How can an antibody grip a surface where greasy side chains lie among charged and polar ones? This site on a putative pre-16S rRNA nuclease from Gammaproteobacteria mixes all three across strands, helices and loops. A binder must cover nonpolar atoms without leaving buried polar groups short of partners. All structures and binding effects described here are predicted by computation, not measured.

Target sequence: MAALRLLLGIDYGTKQIGVAVGQAITGQARELCTLKAQNGVPDWDKVQALINEWKPDAIVVGLPLNMDGTPSDMSARAEKFSRKLNGRFGVTVYTHDERLTTFEAKGERMARGGQKGSYRDNPVDAIAAALLLQGWLDEHPELLNV

Starting antibody Fv: VH: QVQLQESGPGLVKPSETLSLTCTVSGFSVSPGYWHWVRQAPGKGLEWLGVIHNGENTFYNTPFTSRLTISVDTSKNQFSLKLSSVTAADTAVYYCARDDYGPLDHWGQGTLVTVSS VL: EIVLTQSPDFQSVTPKEKVTITCRASQSVTPLLHWYQQKPDQSPKLLIKHGSTLESGIPSRFSGSGSGTDFTLTINSLEAEDAATYYCQQSVDIPQTFGQGTKLEIK

Backbone model:
């Protein structure tokens, strides 16, 4: 059973898709970029380019579930997007319950990120992707060779 | 434009602590990912360690008991302390910035000689 | 720890020739394998990141290829200014490691 070493995190949205990258050995996730989407469809060539560059062992997609744990409209779209990622690229895709990210953690990371060399080029979505990927890394040491 | 500059004593006595500072300009030291790498005269590059976002440190195995990397956000600097030095620690010391894996910006390097 | 072994250690080369340097890893380092150039008395300079991506400002005669454990740096049509020592580096694991270096000199 091969260990997962490098992962991408996805904060799915119908207009914008946040992307993060994480490395198992450090247990750290980092905001990477934001992709534009049109009615939930990104430029798939740009997605392919990210996968070619990073060659992730897996992708983690956030699920914005309702507070009671039932599917929301957005979580259903995120699950469909996860299946498209797996189908197009053959990469293992995990989903992650976004209810596990605290408002404090979001506020702190938002205050730290999104400045140098950027002019509001959507640091929010990339930061959200980093938070969900960080949460997944913290909760799944059994899938990581740490 | 990002620039890094190492500073510190060029001569350190055996058994003492080697202390270096990297001054970062054109970019904030926090958040950030900052490395130290050294090169003994005539030898190759040796990775020493990294500090992530001023908090998490990861050190090369032989240095875990002797090496400390830290950040001073008020001065926009990060630093290296290497205790109990010997002649084997004589090298040019480089600070460098991590850009999603590779080290895309390096300081000019500073030679530290360990000698009585 | 991941050992990176470069080949050759040293090569004397003629301008305009094609030069190939290899880096073999003791285990897979894809995609976090990077190449650096170091001229005498200078800091290393990033050339290639993530196996094959050319760093901004680096001439197109430099290219990187390979995956898994076997990587190659290619200089198409060598120029005199390319005389330097070249290092590969992996950042997939802790500790990060460098290859032993490949020195290129002009004939």
């Amino acid at each position: 059973m091969a260990a997962l070493r490098l992962l991408l995190g996805i904060d799915y949205g119908t207009k914008q898709i946040g992307v993060a990258v994480g490395q198992a050995i450090t247990g750290q996730a980092r905001e990477l970029c934001t992709l534009k989407a049109q009615n939930g469809v990104p430029d798939w060539d740009k997605v392919q380019a990210l996968i070619n560059e990073w060659k992730p062992d897996a992708i983690v997609v956030g699920l914005p579930l309702n507070m009671d744990g039932t599917p929301s409209d957005m979580s259903a779209r995120a699950e469909k997007f996860s299946r498209k990622l797996n189908g197009r690229f053959g990469v293992t895709v995990y989903t992650h319950d976004e209810r596990l990210t605290t408002f404090e953690a979001k506020g702190e990371r938002m205050a730290r990120g999104g400045q140098k060399g950027s002019y509001r080029d959507n640091p929010v979505d990339a930061i959200a992707a980093a938070l969900l990927l960080q949460g997944w890394l913290d909760e799944h040491p059994e899938l990581l060779n740490v | 434009q990002v620039q890094l500059q190492e500073s510190g004593p060029g001569l350190v006595k055996p058994s003492e602590t080697l202390s270096l500072t990297c001054t970062v300009s054109g970019f904030s030291v926090s958040p950030g990912y900052w490395h130290w790498v050294r090169q003994a005269p005539g030898k190759g590059l040796e990775w020493l360690g990294v500090i992530h976002n001023g908090e998490n440190t990861f050190y090369n195995t032989p240095f875990t008991s002797r090496l400390t990397i830290s950040v001073d956000t008020s001065k926009n600097q990060f630093s290296l302390k290497l205790s109990s030095v010997t002649a084997a620690d004589t090298a040019v010391y480089y600070c460098a910035r991590d850009d999603y894996g590779p080290l895309d910006h390096w300081g000019q390097g500073t030679l530290v000689t360990v000698s009585s | 720890e991941i050992v990176l072994t470069q080949s050759p250690d040293f090569q004397s080369v003629t301008p305009k020739e094609k030069v190939t340097i290899t880096c073999r890893a003791s285990q897979s380092v894809t995609p976090l394998l990077h190449w650096y150039q170091q001229k005498p008395d200078q800091s290393p300079k990033l050339l290639i990141k993530h196996g094959s991506t050319l760093e901004s400002g680096i001439p197109s005669r430099f290219s990187g290829s390979g995956s898994g454990t076997d990587f190659t740096l290619t200089i198409n049509s060598l120029e005199a200014e390319d005389a330097a020592t070249y290092y590969c580096q992996q950042s997939v694991d802790i500790p990060q490691t460098f290859g032993q270096g490949t020195k290129l000199e002009i004939k």

Numbering is sequential along each chain, and binder residues are marked VH or VL. Each candidate is compared with the parent sequence, the best design up to that point.

Q: What happens when VH F27Y in CDR-H1 is combined with VL L32I in CDR-L1?

A: Predicted binding is much weaker, and neither mutation is kept. In the parent sequence, VH F27 only grazes target K116, while VL L32 lightly touches target L6, Q23 and W54. Adding a hydroxyl to one and moving the branch point of the other look like mild changes, yet the candidate cannot be placed reliably on the target. This pair alone does not show which mutation is responsible.

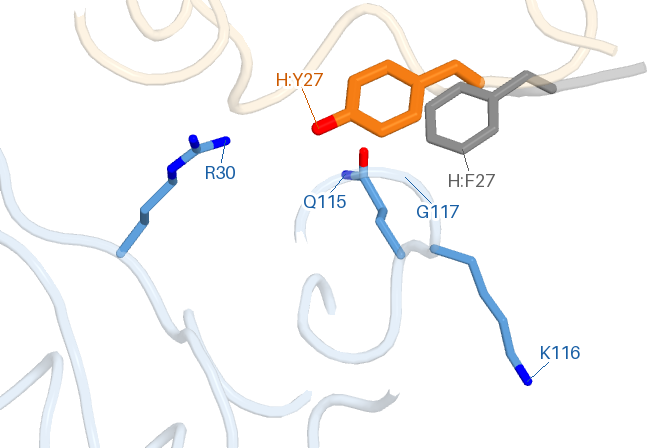
VH F27Y is shown near target R30, Q115, K116 and G117, with the old side chain gray, the new one orange and the target residues blue. Each close-up shows one of several predicted models, with close polar atoms joined by dashes; some don't hold up in repeat predictions, and the text doesn't count them.

Q: How does VH Y100L, in CDR-H3, fare?

A: It comes out ahead in the prediction and becomes the parent sequence. The tyrosine lies against target V21, R30, L32 and W54 and hydrogen-bonds to the backbone of target E31. Leucine gives up that bond and the V21 contact but retains the other three. A compact aliphatic group may fit this largely nonpolar patch more comfortably than a rigid ring, even though it touches less.

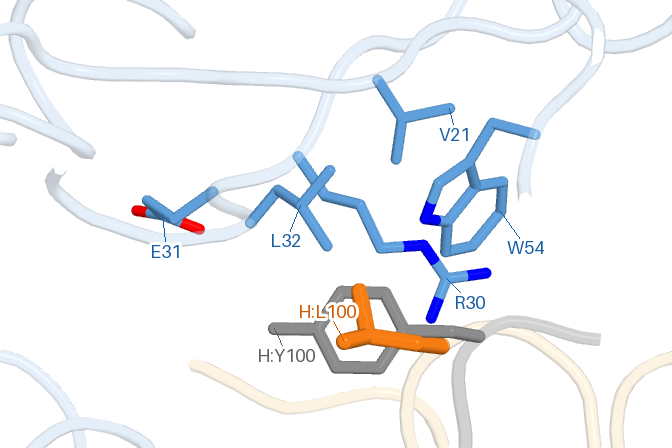
VH Y100L is shown with target V21, R30, E31, L32 and W54.

Q: What is the effect of VL P31S, in CDR-L1?

A: It is expected to hurt binding badly, so proline stays. The proline ring rests against target L6, E53 and W54, whereas the serine variant yields no trustworthy model of the complex. Serine offers less nonpolar surface and a more flexible backbone, and either difference could unsettle the loop.

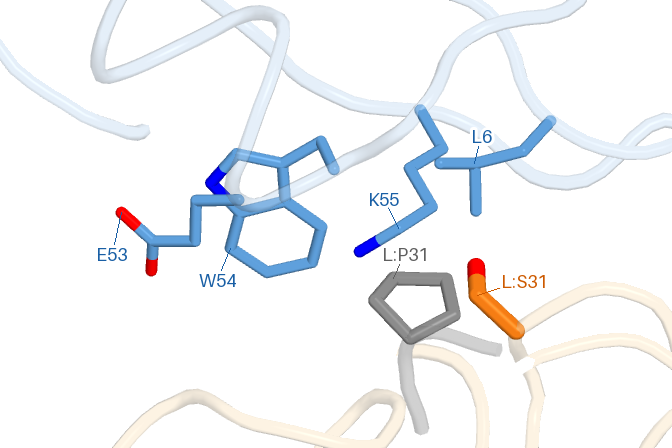
VL P31S appears beside target L6, E53, W54 and K55.

Q: What does VL L32I do on its own?

A: It is predicted to impair binding severely and is dropped. Leucine sits against target W54 in this parent sequence, and with isoleucine no dependable binding arrangement emerges. The two are equal in size, so shape is the likely issue, as isoleucine branches closer to the backbone. This mutation could account for the first candidate's result, although the separate effect of VH F27Y remains unknown.

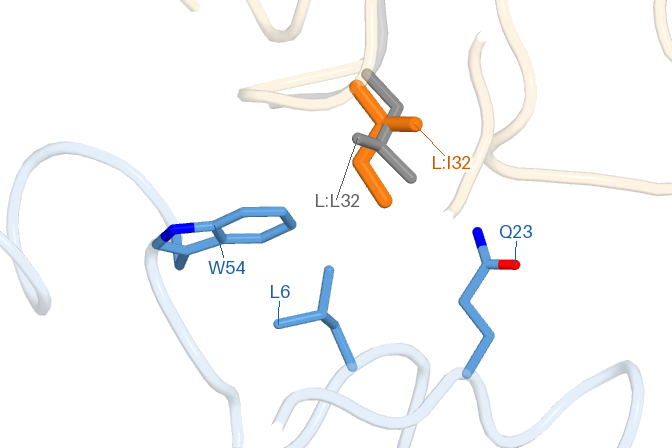
VL L32I is drawn with target L6, Q23 and W54.

Q: Does VL V92L, in CDR-L3, change predicted binding?

A: Yes, predicted binding is stronger, and the mutation is carried forward. Both residues hydrogen-bond to target Q23 through their backbone. Leucine also leans on target R5, a contact that valine does not hold in this parent sequence. Its extra reach probably lets it cover the hydrocarbon part of the arginine without disturbing the backbone bond.

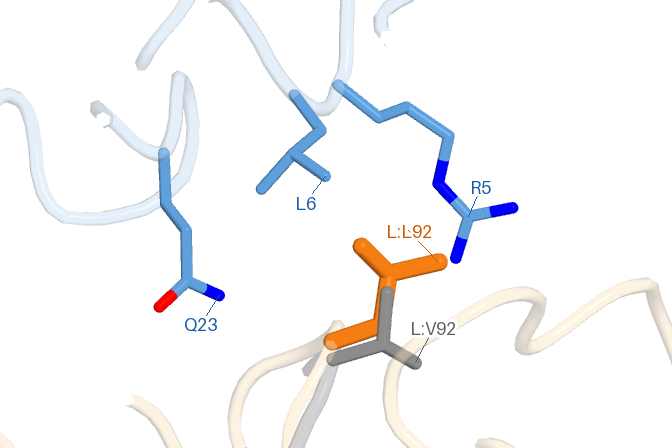
VL V92L is shown with target R5, L6 and Q23.

Q: What follows from VH N53S/L100A, which shortens side chains in CDR-H2 and CDR-H3?

A: This candidate falls far behind in the prediction and is set aside. VH position 53 trades a faint contact with target R112 for a faint one with target Q28. At VH position 100, alanine touches target W54 and Y119 but loses leucine's contacts with target R30 and L32. Elsewhere, VH F27 and VH D99 reach target S118, and VH R97 bonds to the backbone of target G117, without making up the loss. An underfilled nonpolar patch is a plausible cause, but the two mutations are not separated.

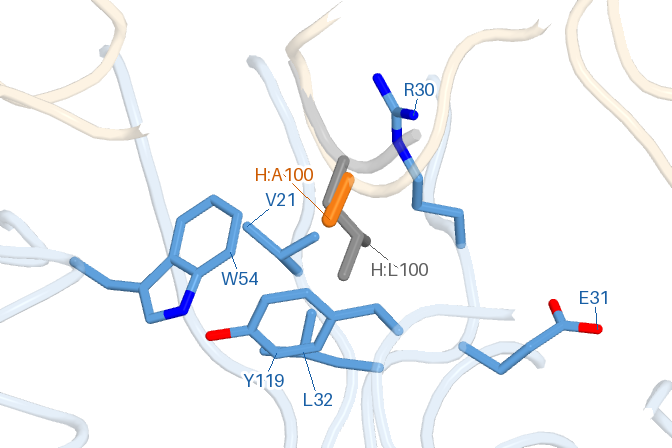
VH L100A appears with target V21, R30, E31, L32, W54 and Y119.

Q: How does VH F58S, in CDR-H2, compare with the parent sequence?

A: It is predicted to be very harmful, and phenylalanine is retained. The ring covers target T26, while serine makes no lasting contact with the target. VH L100 also loses touch with target L32. Serine is probably too short and too polar to shield the threonine's methyl group.

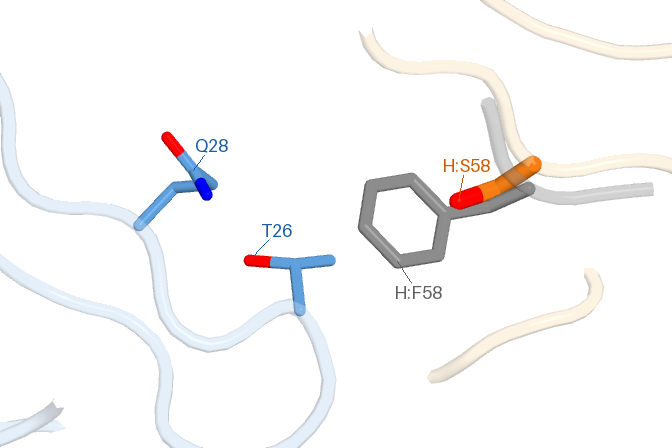
VH F58S is drawn beside target T26 and Q28.

Q: What about VH S28H, in CDR-H1?

A: The mutation is predicted to be harmless but brings no clear gain, so it is not adopted. Either residue forms a hydrogen bond from its backbone to target Q115, an interaction that needs no particular side chain. Histidine adds some packing against that glutamine, which apparently counts for little on this target loop.

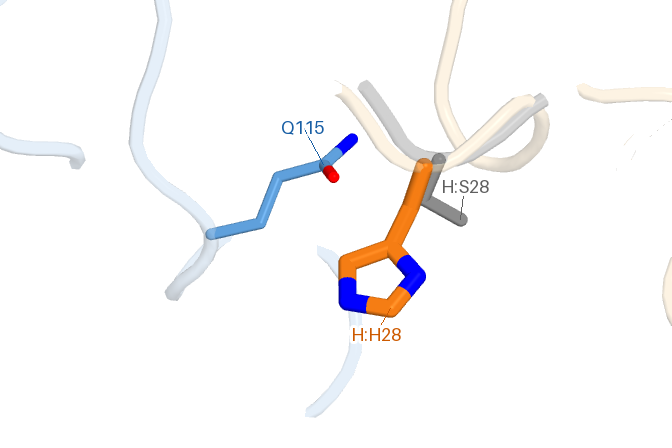
VH S28H is shown next to target Q115.

Q: What results from pairing VH F27Q with VL L92Y?

A: Predicted binding is about the same, and the parent sequence stands. At VH position 27, glutamine keeps phenylalanine's contact with target Q115 and adds a hydrogen bond to it. VL Y92, like leucine, lies against target R5 and keeps the backbone bond to target Q23. VH P31 gains contact with target G114, as do VH Y33 and VH R97 with target Q115. These additions bring no net benefit, perhaps because both mutations are neutral or because their effects cancel.

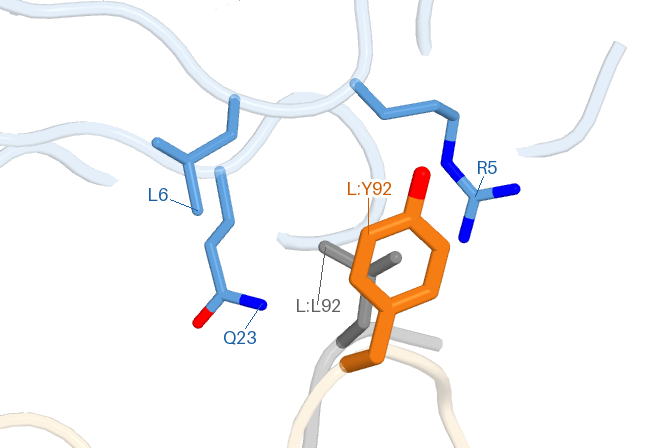
VL L92Y appears with target R5, L6 and Q23.

Q: How does the prediction respond to VH F58M?

A: The mutation is expected to hurt and is not kept. Methionine still touches target T26, but VL I94 loses its contact with that threonine, and VH L100 loses target L32. New contacts form between VH F27 and target G117 and between VH D99 and target S118, along with a hydrogen bond from VH N53 to target Q28. Taken with the serine result, this suggests that a flexible nonpolar chain replaces only part of what the flat ring provides.

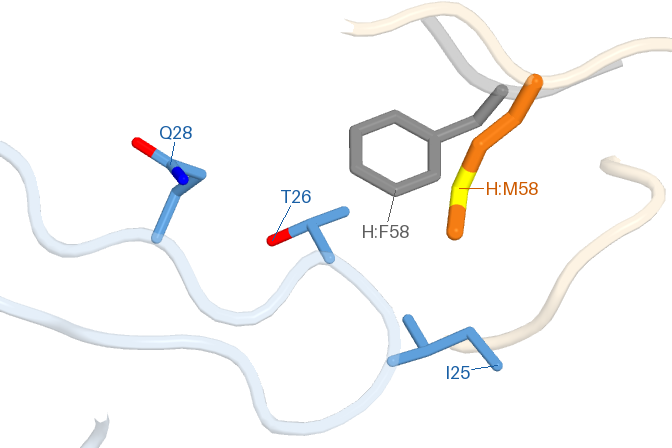
VH F58M is drawn with target I25, T26 and Q28.

Q: Where does VH L100F stand against the parent sequence?

A: It comes out behind in the prediction, so leucine remains. Phenylalanine keeps the contacts with target R30 and W54 and adds target V21 and E31, but it loses target L32. Both aromatic residues tried here trail leucine, which suggests that the difficulty lies in the ring's bulk or shape and not just in tyrosine's hydroxyl.

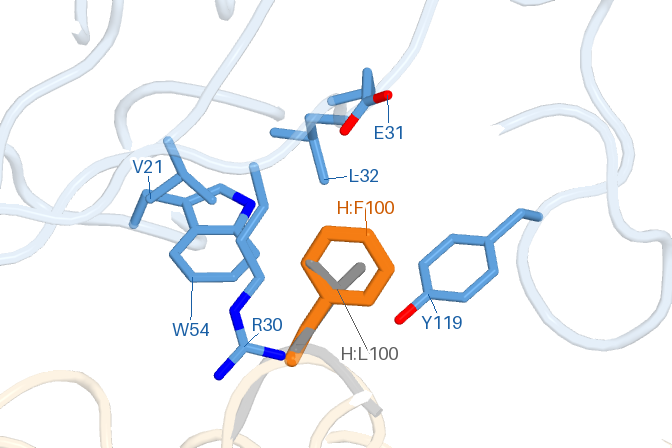
VH L100F is shown among target V21, R30, E31, L32, W54 and Y119.

Q: What does VL I94Q, in CDR-L3, do?

A: Predicted binding is far weaker, and the mutation is discarded. Isoleucine nestles against target I25 and T26, whereas glutamine only skims them. VH F58 loses its hold on target T26 as well. The two binder residues seem to form a shared nonpolar cover that a polar amide cannot maintain.

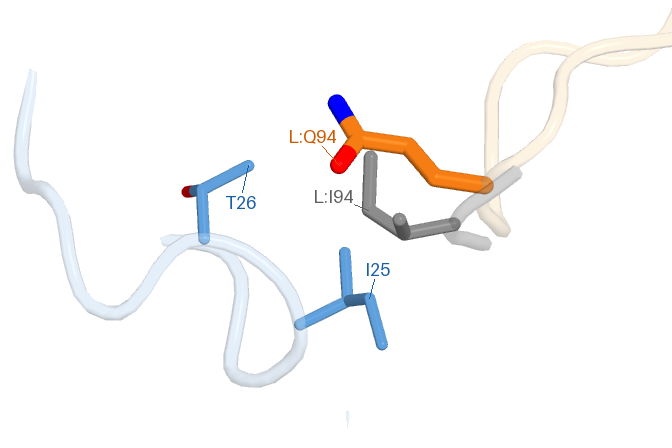
VL I94Q appears beside target I25 and T26.

Q: What is the outcome of VL L32R?

A: It is predicted to impair binding greatly, leaving the parent sequence unchanged. Leucine makes only glancing contact here with target L6, Q23 and W54, yet the arginine variant has no reliable placement on the target. Such light contacts do not explain so large an effect. Since isoleucine also does poorly, leucine may support the loop's shape in a space that suits neither different branching nor a long charged chain.

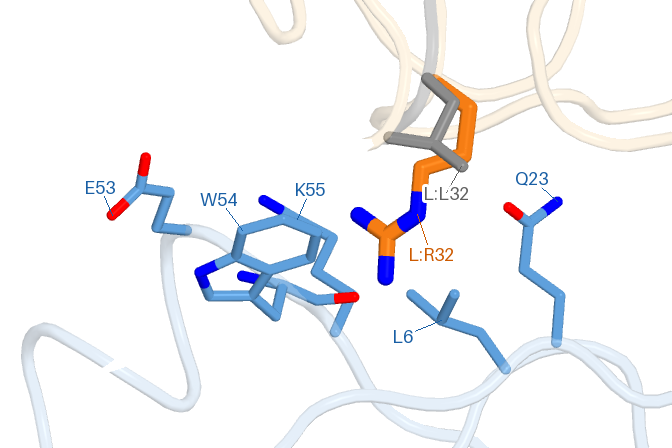
VL L32R is overlaid on the parent sequence's pose, with target L6, Q23, E53, W54 and K55.

Q: How does VH F27H fare together with VL L92P?

A: The pair is expected to hurt considerably, and neither mutation is retained. VH position 27 moves from touching target Q115 to touching target K116 and hydrogen-bonding to its backbone. VL P92 loses both leucine's packing against target R5 and the backbone bond to target Q23, and merely brushes target Q23 and I25. Proline's constrained backbone may distort CDR-L3, since valine, leucine and tyrosine all preserve that bond. A contribution from the histidine cannot be excluded.

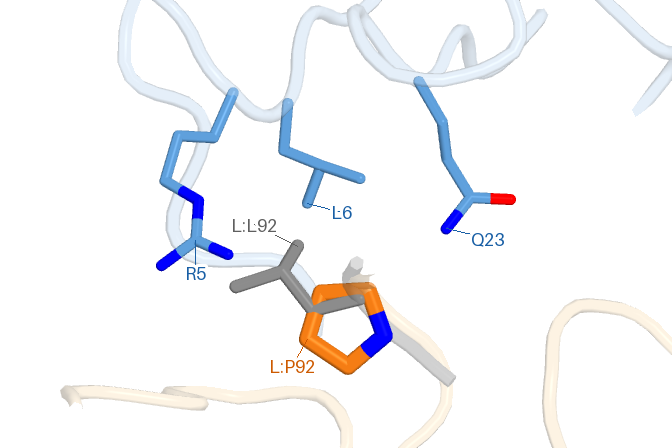
VL L92P is drawn with target R5, L6 and Q23.

Q: What happens with VL I94N?

A: It lands far behind in the prediction, so isoleucine stays. Asparagine keeps the contact with target I25 but not with target T26. VH F58 also parts from target T26, and VH L100 from target L32. Amides of two lengths now give similar results, pointing to a need for nonpolar bulk at this position.

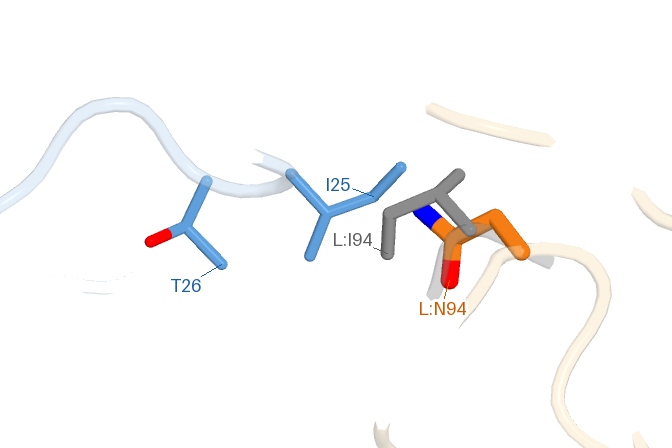
VL I94N is shown with target I25 and T26.

Q: What is the effect of VH P31D/G101W, in CDR-H1 and CDR-H3?

A: The pair is predicted to improve binding, and both mutations enter the parent sequence. VH G101 scarcely reaches target R30, whereas tryptophan lies against target V21, Q23, R30 and W54 and hydrogen-bonds to Q23. VH D31 keeps proline's contact with target R112 but loses its backbone bond to target Q115. Elsewhere, VH N53 gains a hydrogen bond to target R112, and VH L100 loses target L32. The indole plausibly fills vacant space, and aspartate may complement the arginine's charge, although no salt bridge is modelled there. Neither mutation is tested alone, so the credit belongs to the pair.

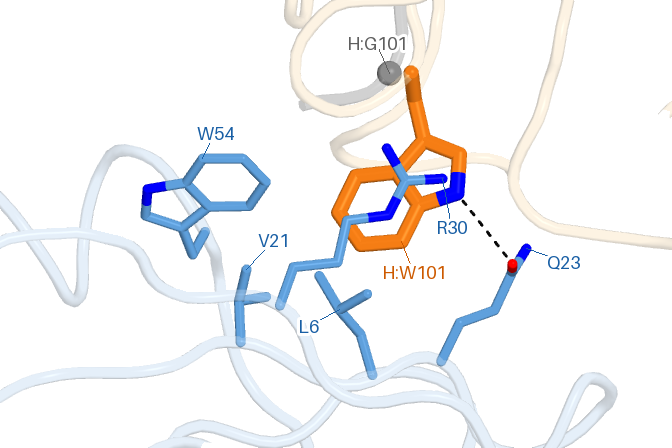
VH G101W appears among target L6, V21, Q23, R30 and W54.

Q: How does VH Y33Q/L100R, in CDR-H1 and CDR-H3, compare?

A: Predicted binding is weaker, and the candidate is not adopted. Glutamine, like tyrosine, rests against target R30. VH R100 hydrogen-bonds to the backbone of target E31 but gives up leucine's packing against target R30 and W54. Hydrogen bonds from VH N53 to target R112 and from VL H50 to target E53 also disappear. Replacing nonpolar contact with a positive charge near target R30 is probably unfavorable, though losing the tyrosine ring may matter too.

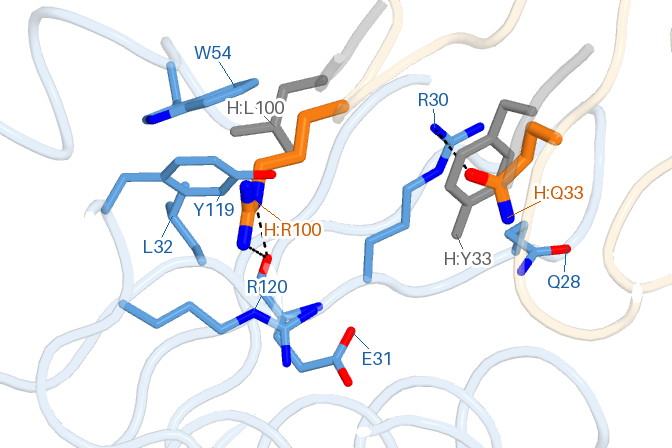
VH Y33Q/L100R is shown with target Q28, R30, E31, L32, W54, Y119 and R120.

The best design overall carries VH P31D/Y100L/G101W and VL V92L. Its predicted binding is much stronger than that of the starting antibody, and its interface is modelled with confidence.

Final sequence: VH: QVQLQESGPGLVKPSETLSLTCTVSGFSVSDGYWHWVRQAPGKGLEWLGVIHNGENTFYNTPFTSRLTISVDTSKNQFSLKLSSVTAADTAVYYCARDDLWPLDHWGQGTLVTVSS VL: EIVLTQSPDFQSVTPKEKVTITCRASQSVTPLLHWYQQKPDQSPKLLIKHGSTLESGIPSRFSGSGSGTDFTLTINSLEAEDAATYYCQQSLDIPQTFGQGTKLEIK

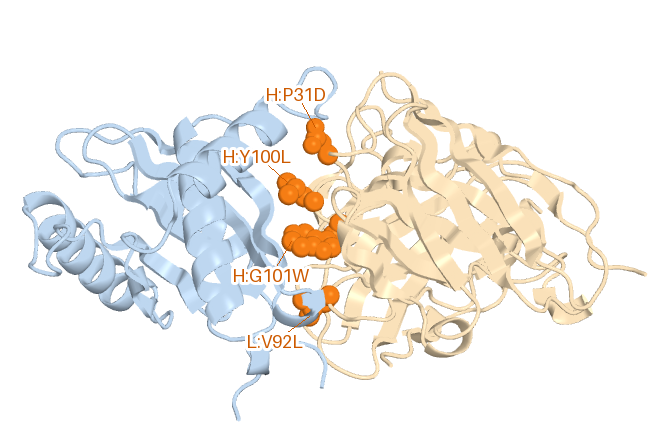
The whole final complex is shown with the target pale blue, the binder pale orange and the side chains that differ from the start as orange spheres.

For this target, the predictions favor well-fitted nonpolar cover over target V21, R30 and W54. Leucine does best among the residues tried at VH position 100, and tryptophan at VH position 101 is favored together with aspartate at VH position 31, which meets target R112. Around target I25 and T26, the preference is for an aromatic ring at VH position 58 and a branched hydrocarbon at VL position 94. Near target R5, L6 and W54, the models favor VL P31, VL L32 and VL L92, with the backbone of the last able to bond to target Q23.

Polar partners surround this packing, including a salt bridge from VH D98 to target R30 and a hydrogen bond from VL H50 to target E53, though neither binder residue is varied. The predictions argue against small or polar replacements at the nonpolar contacts, phenylalanine or tyrosine at VH position 100, isoleucine or arginine at VL position 32, and probably proline at VL position 92. Extra contacts with the target loop around Q115 bring no evident predicted gain, so the fit at the nonpolar patches deserves attention first.